Q: The target is a DUF3168 domain-containing protein from Pseudomonadota.

Target sequence: MATLQDSGRIALAKAIAAQPLYMAYGRGLPAWDATPEPEPTTATTLVDEIGRRLVTAVQYVVPHAGGEIELPDGSRYTASAQPSKWLHARWTFDYADAAGETVREIGVFIGGAMQAGLPAGQRYFDAAQVAQPGDFYTMERVVAFVRSASTRQVQEFVLPF

Starting minibinder: SDDEDDKFLEIKKVKVDEDKIRIFFTFKGRNYIAVYYKKSKLLKVYRSSGFLYFSYAEGTELYKKLDKLLRRRIRELFQ

A: Every structure and change in binding discussed here is a computational prediction, not an observation.

Q: The first round is L77R, on the binder's second helix, where Leu77 has no lasting contact with the target. What happens?

A: The score is essentially unchanged, so the starting design remains the parent, the one we build on. Arg77 doesn't engage the target either.

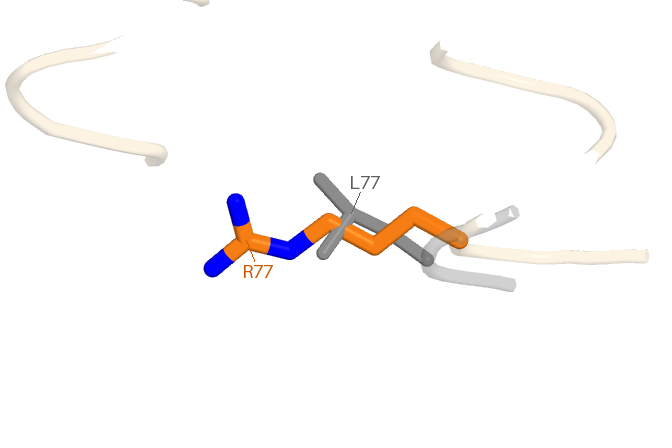
L77R, with no target residue near enough to draw; close-ups show old side chains gray, new ones orange and target residues blue. Dashes in these pictures mark polar contacts in a single prediction; the discussion ignores those that don't recur across predictions.

Q: Binder Tyr46, on strand 4, rests against target Pro72. What does Y46L do?

A: It is expected to give a weaker binder. The model can't place this variant reliably, so the idea that the proline prefers an aromatic neighbor is only an inference.

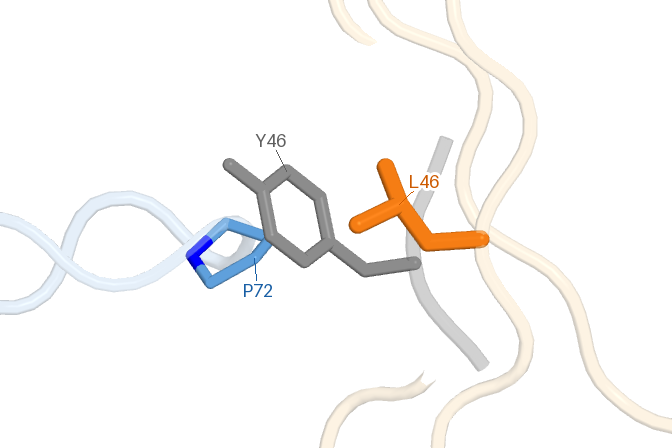
Y46L beside target Pro72.

Q: Binder Arg22, on strand 2, forms a salt bridge with target Glu70 and lies against Asp73 and Gly74. Binder Ile33, on strand 3, touches target Pro72 and Asp73. What about R22K with I33E?

A: The pair is inferior by the score. Lys22 loses the bridge and only grazes that loop, while Glu33 keeps just the proline contact. An added acid probably suits this acidic patch poorly, but either substitution could be responsible.

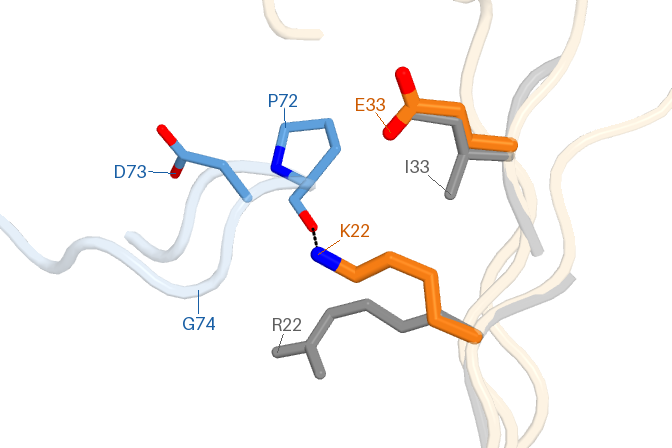
R22K and I33E near target Pro72, Asp73 and Gly74, with the old binder overlaid on the new pose.

Q: On strand 5, binder Ser55 hydrogen-bonds to the backbone of target Val154, and its own backbone bonds to target Gln155. How does S55E fare?

A: By the model it is more likely to bind, and it becomes the parent. Glu55 itself merely brushes target Gln153 and Gln155. However, binder Phe51 and Phe54 gain packing against target Phe157 and Phe145 respectively, and binder Tyr56 bonds to target Val143's backbone. Although some other contacts go, the strand may settle better overall.

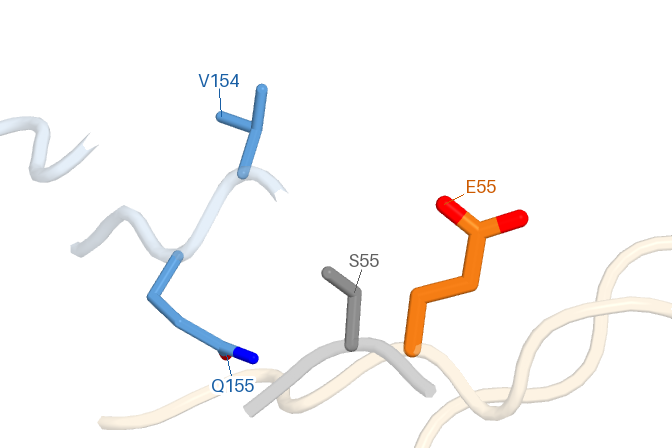
S55E with target Val154 and Gln155.

Q: Next is R22Q with F24Y, on strand 2. Arg22 bridges to target Glu70 and now bonds to Pro72's backbone, while binder Phe24 leans on target Asp73.

A: The prediction is weaker binding. Gln22 bonds to the backbone of target Pro72 and Asp73, but being neutral, it can't keep the salt bridge. Binder Tyr24 hardly reaches target Asp73. Both losses could contribute.

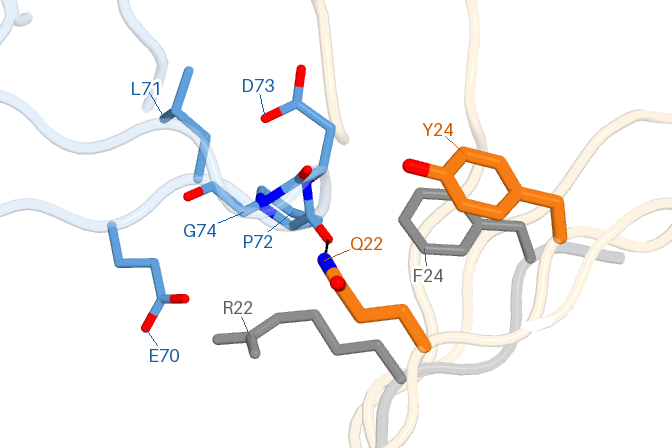
R22Q and F24Y along target Glu70 through Gly74.

Q: And I33Y with T60M? Ile33 sits on target Pro72 and Asp73, and Thr60, in a binder loop, on target Phe145.

A: That design is far inferior by the score. Both new residues keep those partners, and Tyr33 adds a bond to target Pro72's backbone, but binder Arg22 loses its bridge to target Glu70. The bulky ring may displace the arginine, though Met60 could share the blame.

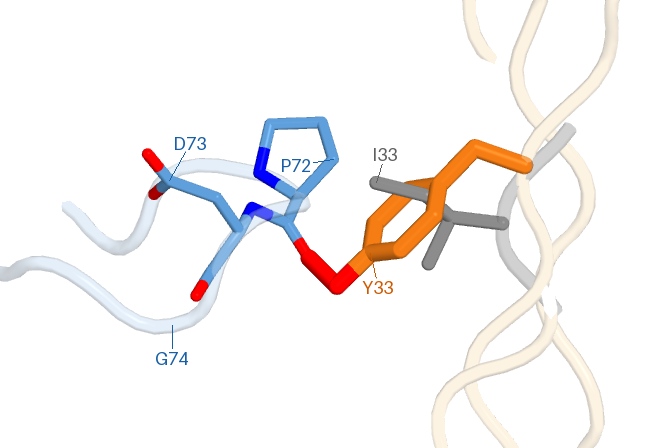
I33Y beside target Pro72, Asp73 and Gly74.

Q: What about F24Y alone, changing the ring that lies on target Asp73?

A: The model finds binding less likely. Tyr24 trades that packing for a hydrogen bond to the aspartate's backbone, which may not repay the cost of stripping water from the hydroxyl.

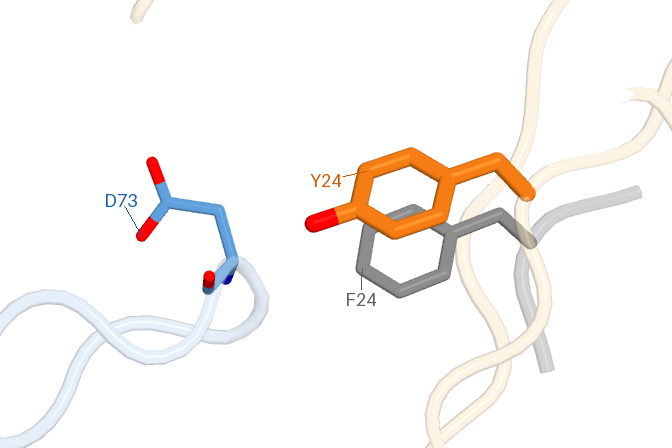
F24Y with target Asp73.

Q: Binder Leu62, on helix 2, contacts target Val143. What comes of L62T?

A: A weaker binder is expected. Thr62 still touches the valine and adds a bond to target Ala144's backbone, but a small polar side chain probably covers this hydrophobic spot less well.

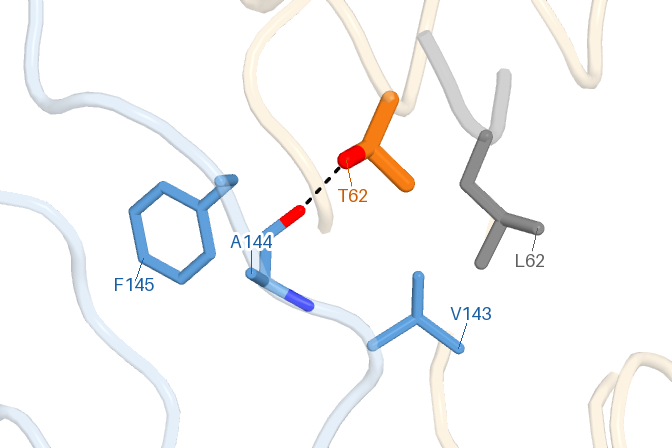
L62T near target Val143, Ala144 and Phe145.

Q: And L62F, replacing the same leucine against target Val143?

A: It is superior by the score and joins S55E in the parent. Phe62 meets the same valine and gains no new partner. Its broader nonpolar face plausibly covers the valine better, which fits the threonine result too.

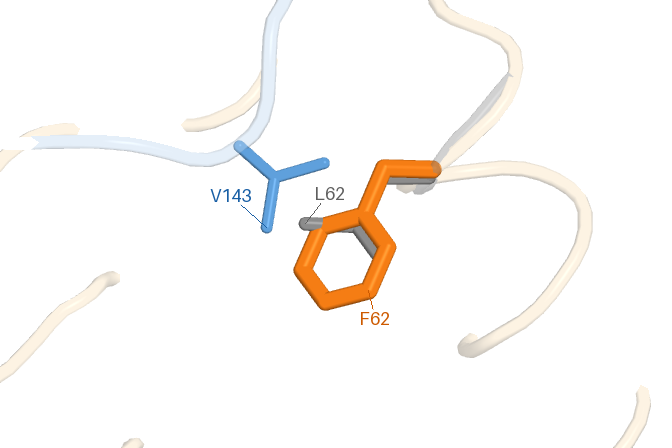
L62F with target Val143.

Q: Binder Val45, on strand 4, makes no consistent target contact. Does V45I matter?

A: Predicted binding stays about level, and the parent is kept. Ile45 likewise finds no partner, so its extra carbon seems to add nothing.

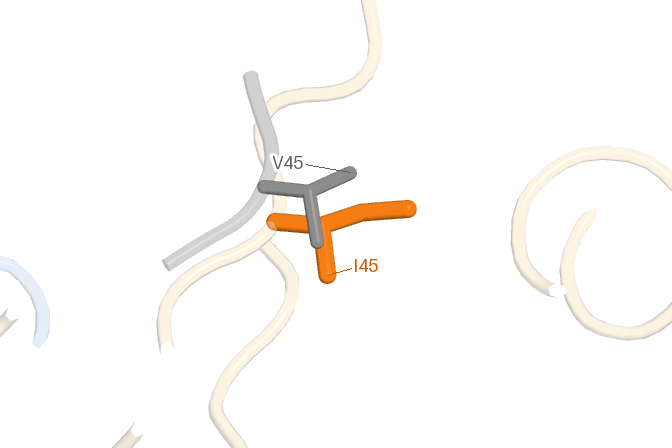
V45I, with no target residue close enough to show.

Q: Now R22Q with F54Y. Arg22 pairs with target Glu70, while binder Phe54, on strand 5, nestles among target Ile106, Val142, Phe145 and Gln155.

A: Binding is much less likely, by the model. Gln22 again makes backbone bonds without the bridge. Tyr54 loses target Gln155, and binder Thr60 loses target Phe145. A hydroxyl in a largely nonpolar pocket may compound the missing charge, but neither substitution is tried alone.

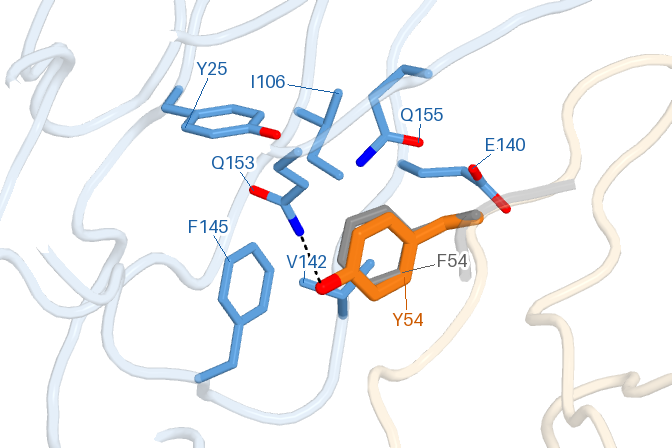
F54Y among target residues including Ile106, Val142, Phe145 and Gln155.

Q: Ala57 sits in a binder loop without a steady target partner. What does A57N bring?

A: It roughly ties with the parent on score and isn't adopted. Asn57 only skims target Gln153, apparently too lightly to matter.

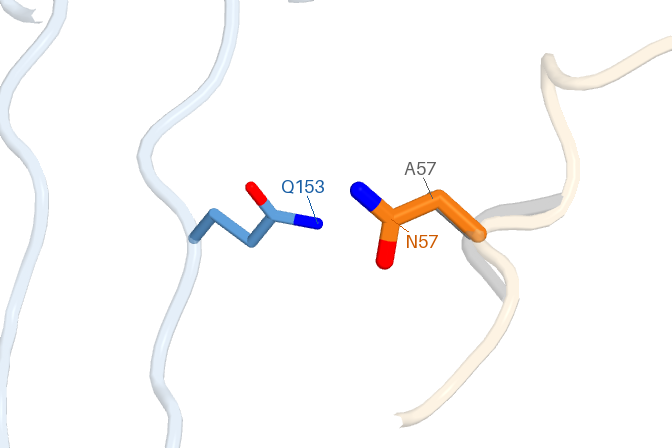
A57N near target Gln153.

Q: Suppose F54Y comes with Y56I. Phe54 occupies that pocket by target Ile106, and binder loop residue Tyr56 both touches target Val143 and bonds to its backbone.

A: This is expected to be a weaker binder. Tyr54 retains only target Ile106, and Ile56 has no stable contact. Isoleucine lacks tyrosine's reach and hydroxyl, so both substitutions may loosen this patch.

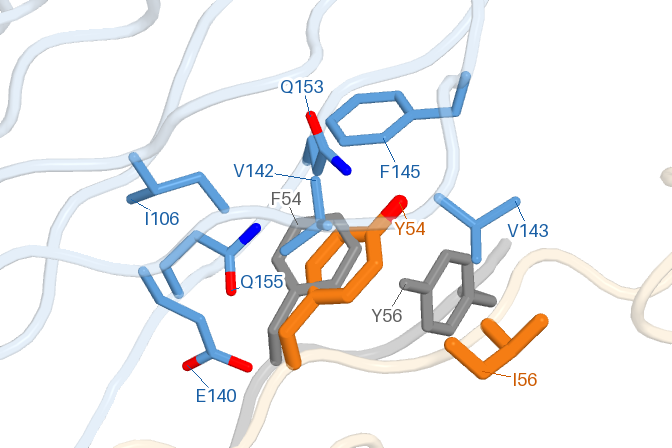
F54Y and Y56I with target Ile106, Val142, Val143 and Phe145.

Q: What if that tyrosine on target Val143 is changed alone, by Y56W?

A: By the score, it is far inferior. Trp56 lies against target Val142 and Phe145 instead, without the backbone bond, and binder Phe54 loses those same two partners. The larger ring appears to compete with its neighbor.

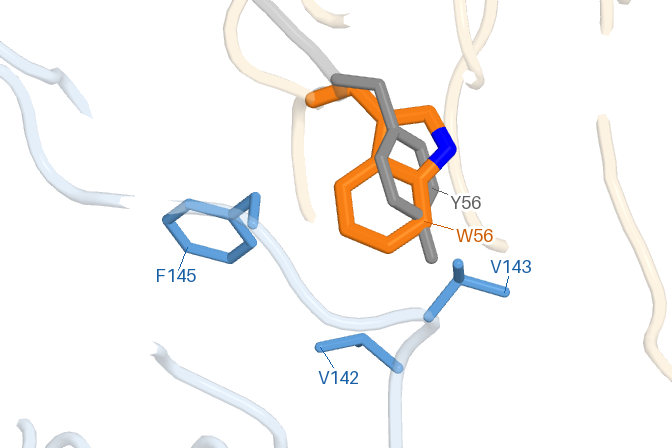
Y56W with target Val142, Val143 and Phe145.

Q: Binder Lys20, on strand 2, also forms a salt bridge with target Glu70. How does K20M do?

A: It is less likely to bind, by the model. Met20 is similarly long but uncharged, and holds no contact, suggesting that the positive charge is what counts.

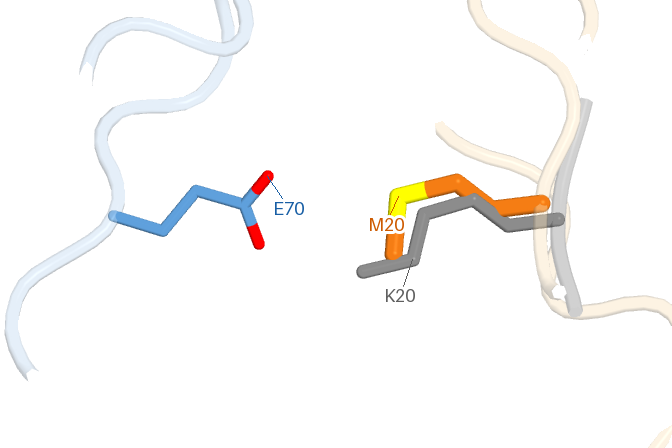
K20M beside target Glu70.

Q: Binder Arg47, on strand 4, bridges to target Glu39 and Glu140 and bonds to the backbone of target Arg141. What follows from R47E?

A: The score hardly moves, and the parent stays. Glu47 sits near the like charge of target Glu140, which should be unfavorable. However, binder Arg30 picks up the links to target Glu39 and Arg141, possibly compensating.

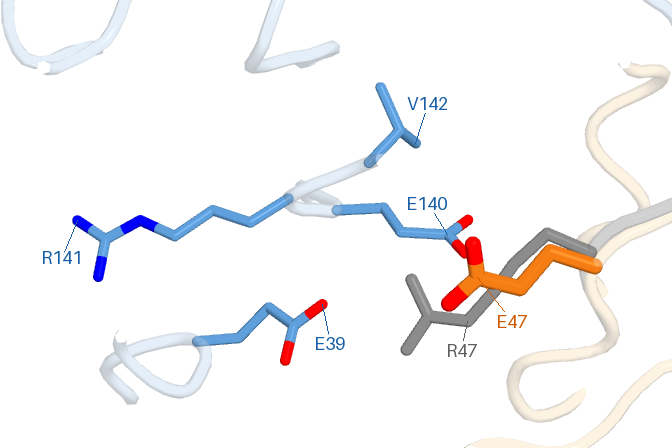
R47E with target Glu39, Glu140, Arg141 and Val142.

Q: How about L52M with A57N? Leu52, on strand 5, touches target Phe157, while binder Ala57 has no regular partner.

A: The pair is expected to make a stronger binder, and both enter the parent. Met52 keeps target Phe157 and reaches Thr138, Met139 and Glu140 too, while binder Asn57 just grazes target Gln153. Since A57N alone changes little, the long, flexible methionine probably supplies the gain.

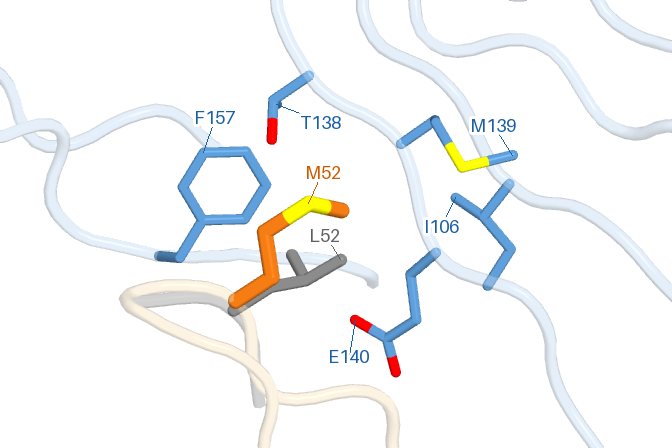
L52M among target Ile106, Thr138, Met139, Glu140 and Phe157.

Q: And I33T with R47W? Ile33 covers target Pro72 and Asp73, and binder Arg47 engages target Glu39, Glu140 and Arg141.

A: A much weaker binder is predicted. Thr33 holds only the proline, Trp47 lies on target Glu140 and Val142, and the binder shifts, with its Met52, Tyr53 and Phe54 each losing some packing. Tryptophan's bulk may unseat strand 5, but its effect can't be separated from threonine's.

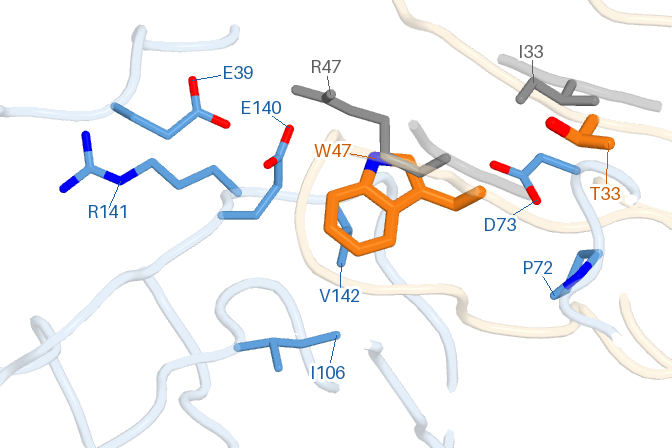
R47W and I33T with target residues including Pro72, Asp73, Glu140 and Val142.

Q: Which design comes out best overall?

A: The one carrying L52M, S55E, A57N and L62F. It is far superior to the start by the score, and its interface is modelled with confidence.

Final sequence: SDDEDDKFLEIKKVKVDEDKIRIFFTFKGRNYIAVYYKKSKLLKVYRSSGFMYFEYNEGTEFYKKLDKLLRRRIRELFQ

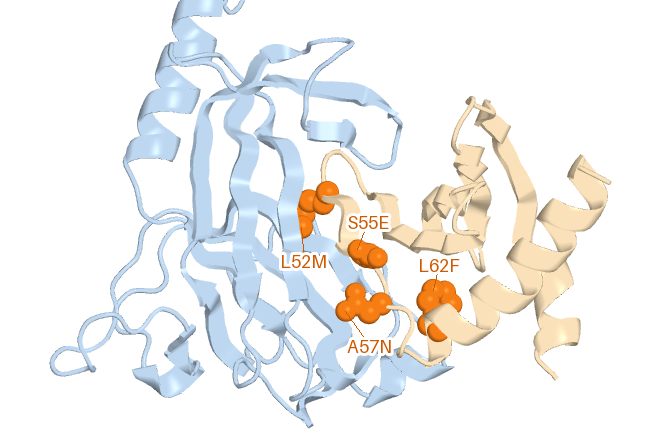
The whole final complex, with the target pale blue, the binder pale orange and side chains that differ from the start as orange spheres.

Q: So what does this target want from a binder?

A: The predictions favor well-fitted nonpolar side chains: binder Phe51 and Met52 around target Phe157, binder Phe54 among target Ile106, Val142 and Phe145, and binder Tyr56 and Phe62 on target Val143. They also prefer glutamate to serine at binder position 55, apparently for its effect on neighbors.

At the acidic patch, they favor positive Lys20 and Arg22 facing target Glu70, with binder Phe24, Ile33, Tyr46 and Tyr53 around target Pro72 and Asp73. Charge seems less critical at binder position 47.

They disfavor tyrosine at binder position 24, leucine at 46, tryptophan at 56 and threonine at 62. Replacing binder Arg22, Ile33 or Phe54, or putting tryptophan at 47, also looks risky, though that evidence comes only from pairs. In these models, a new hydrogen bond is a poor trade for good packing or a salt bridge to target Glu70.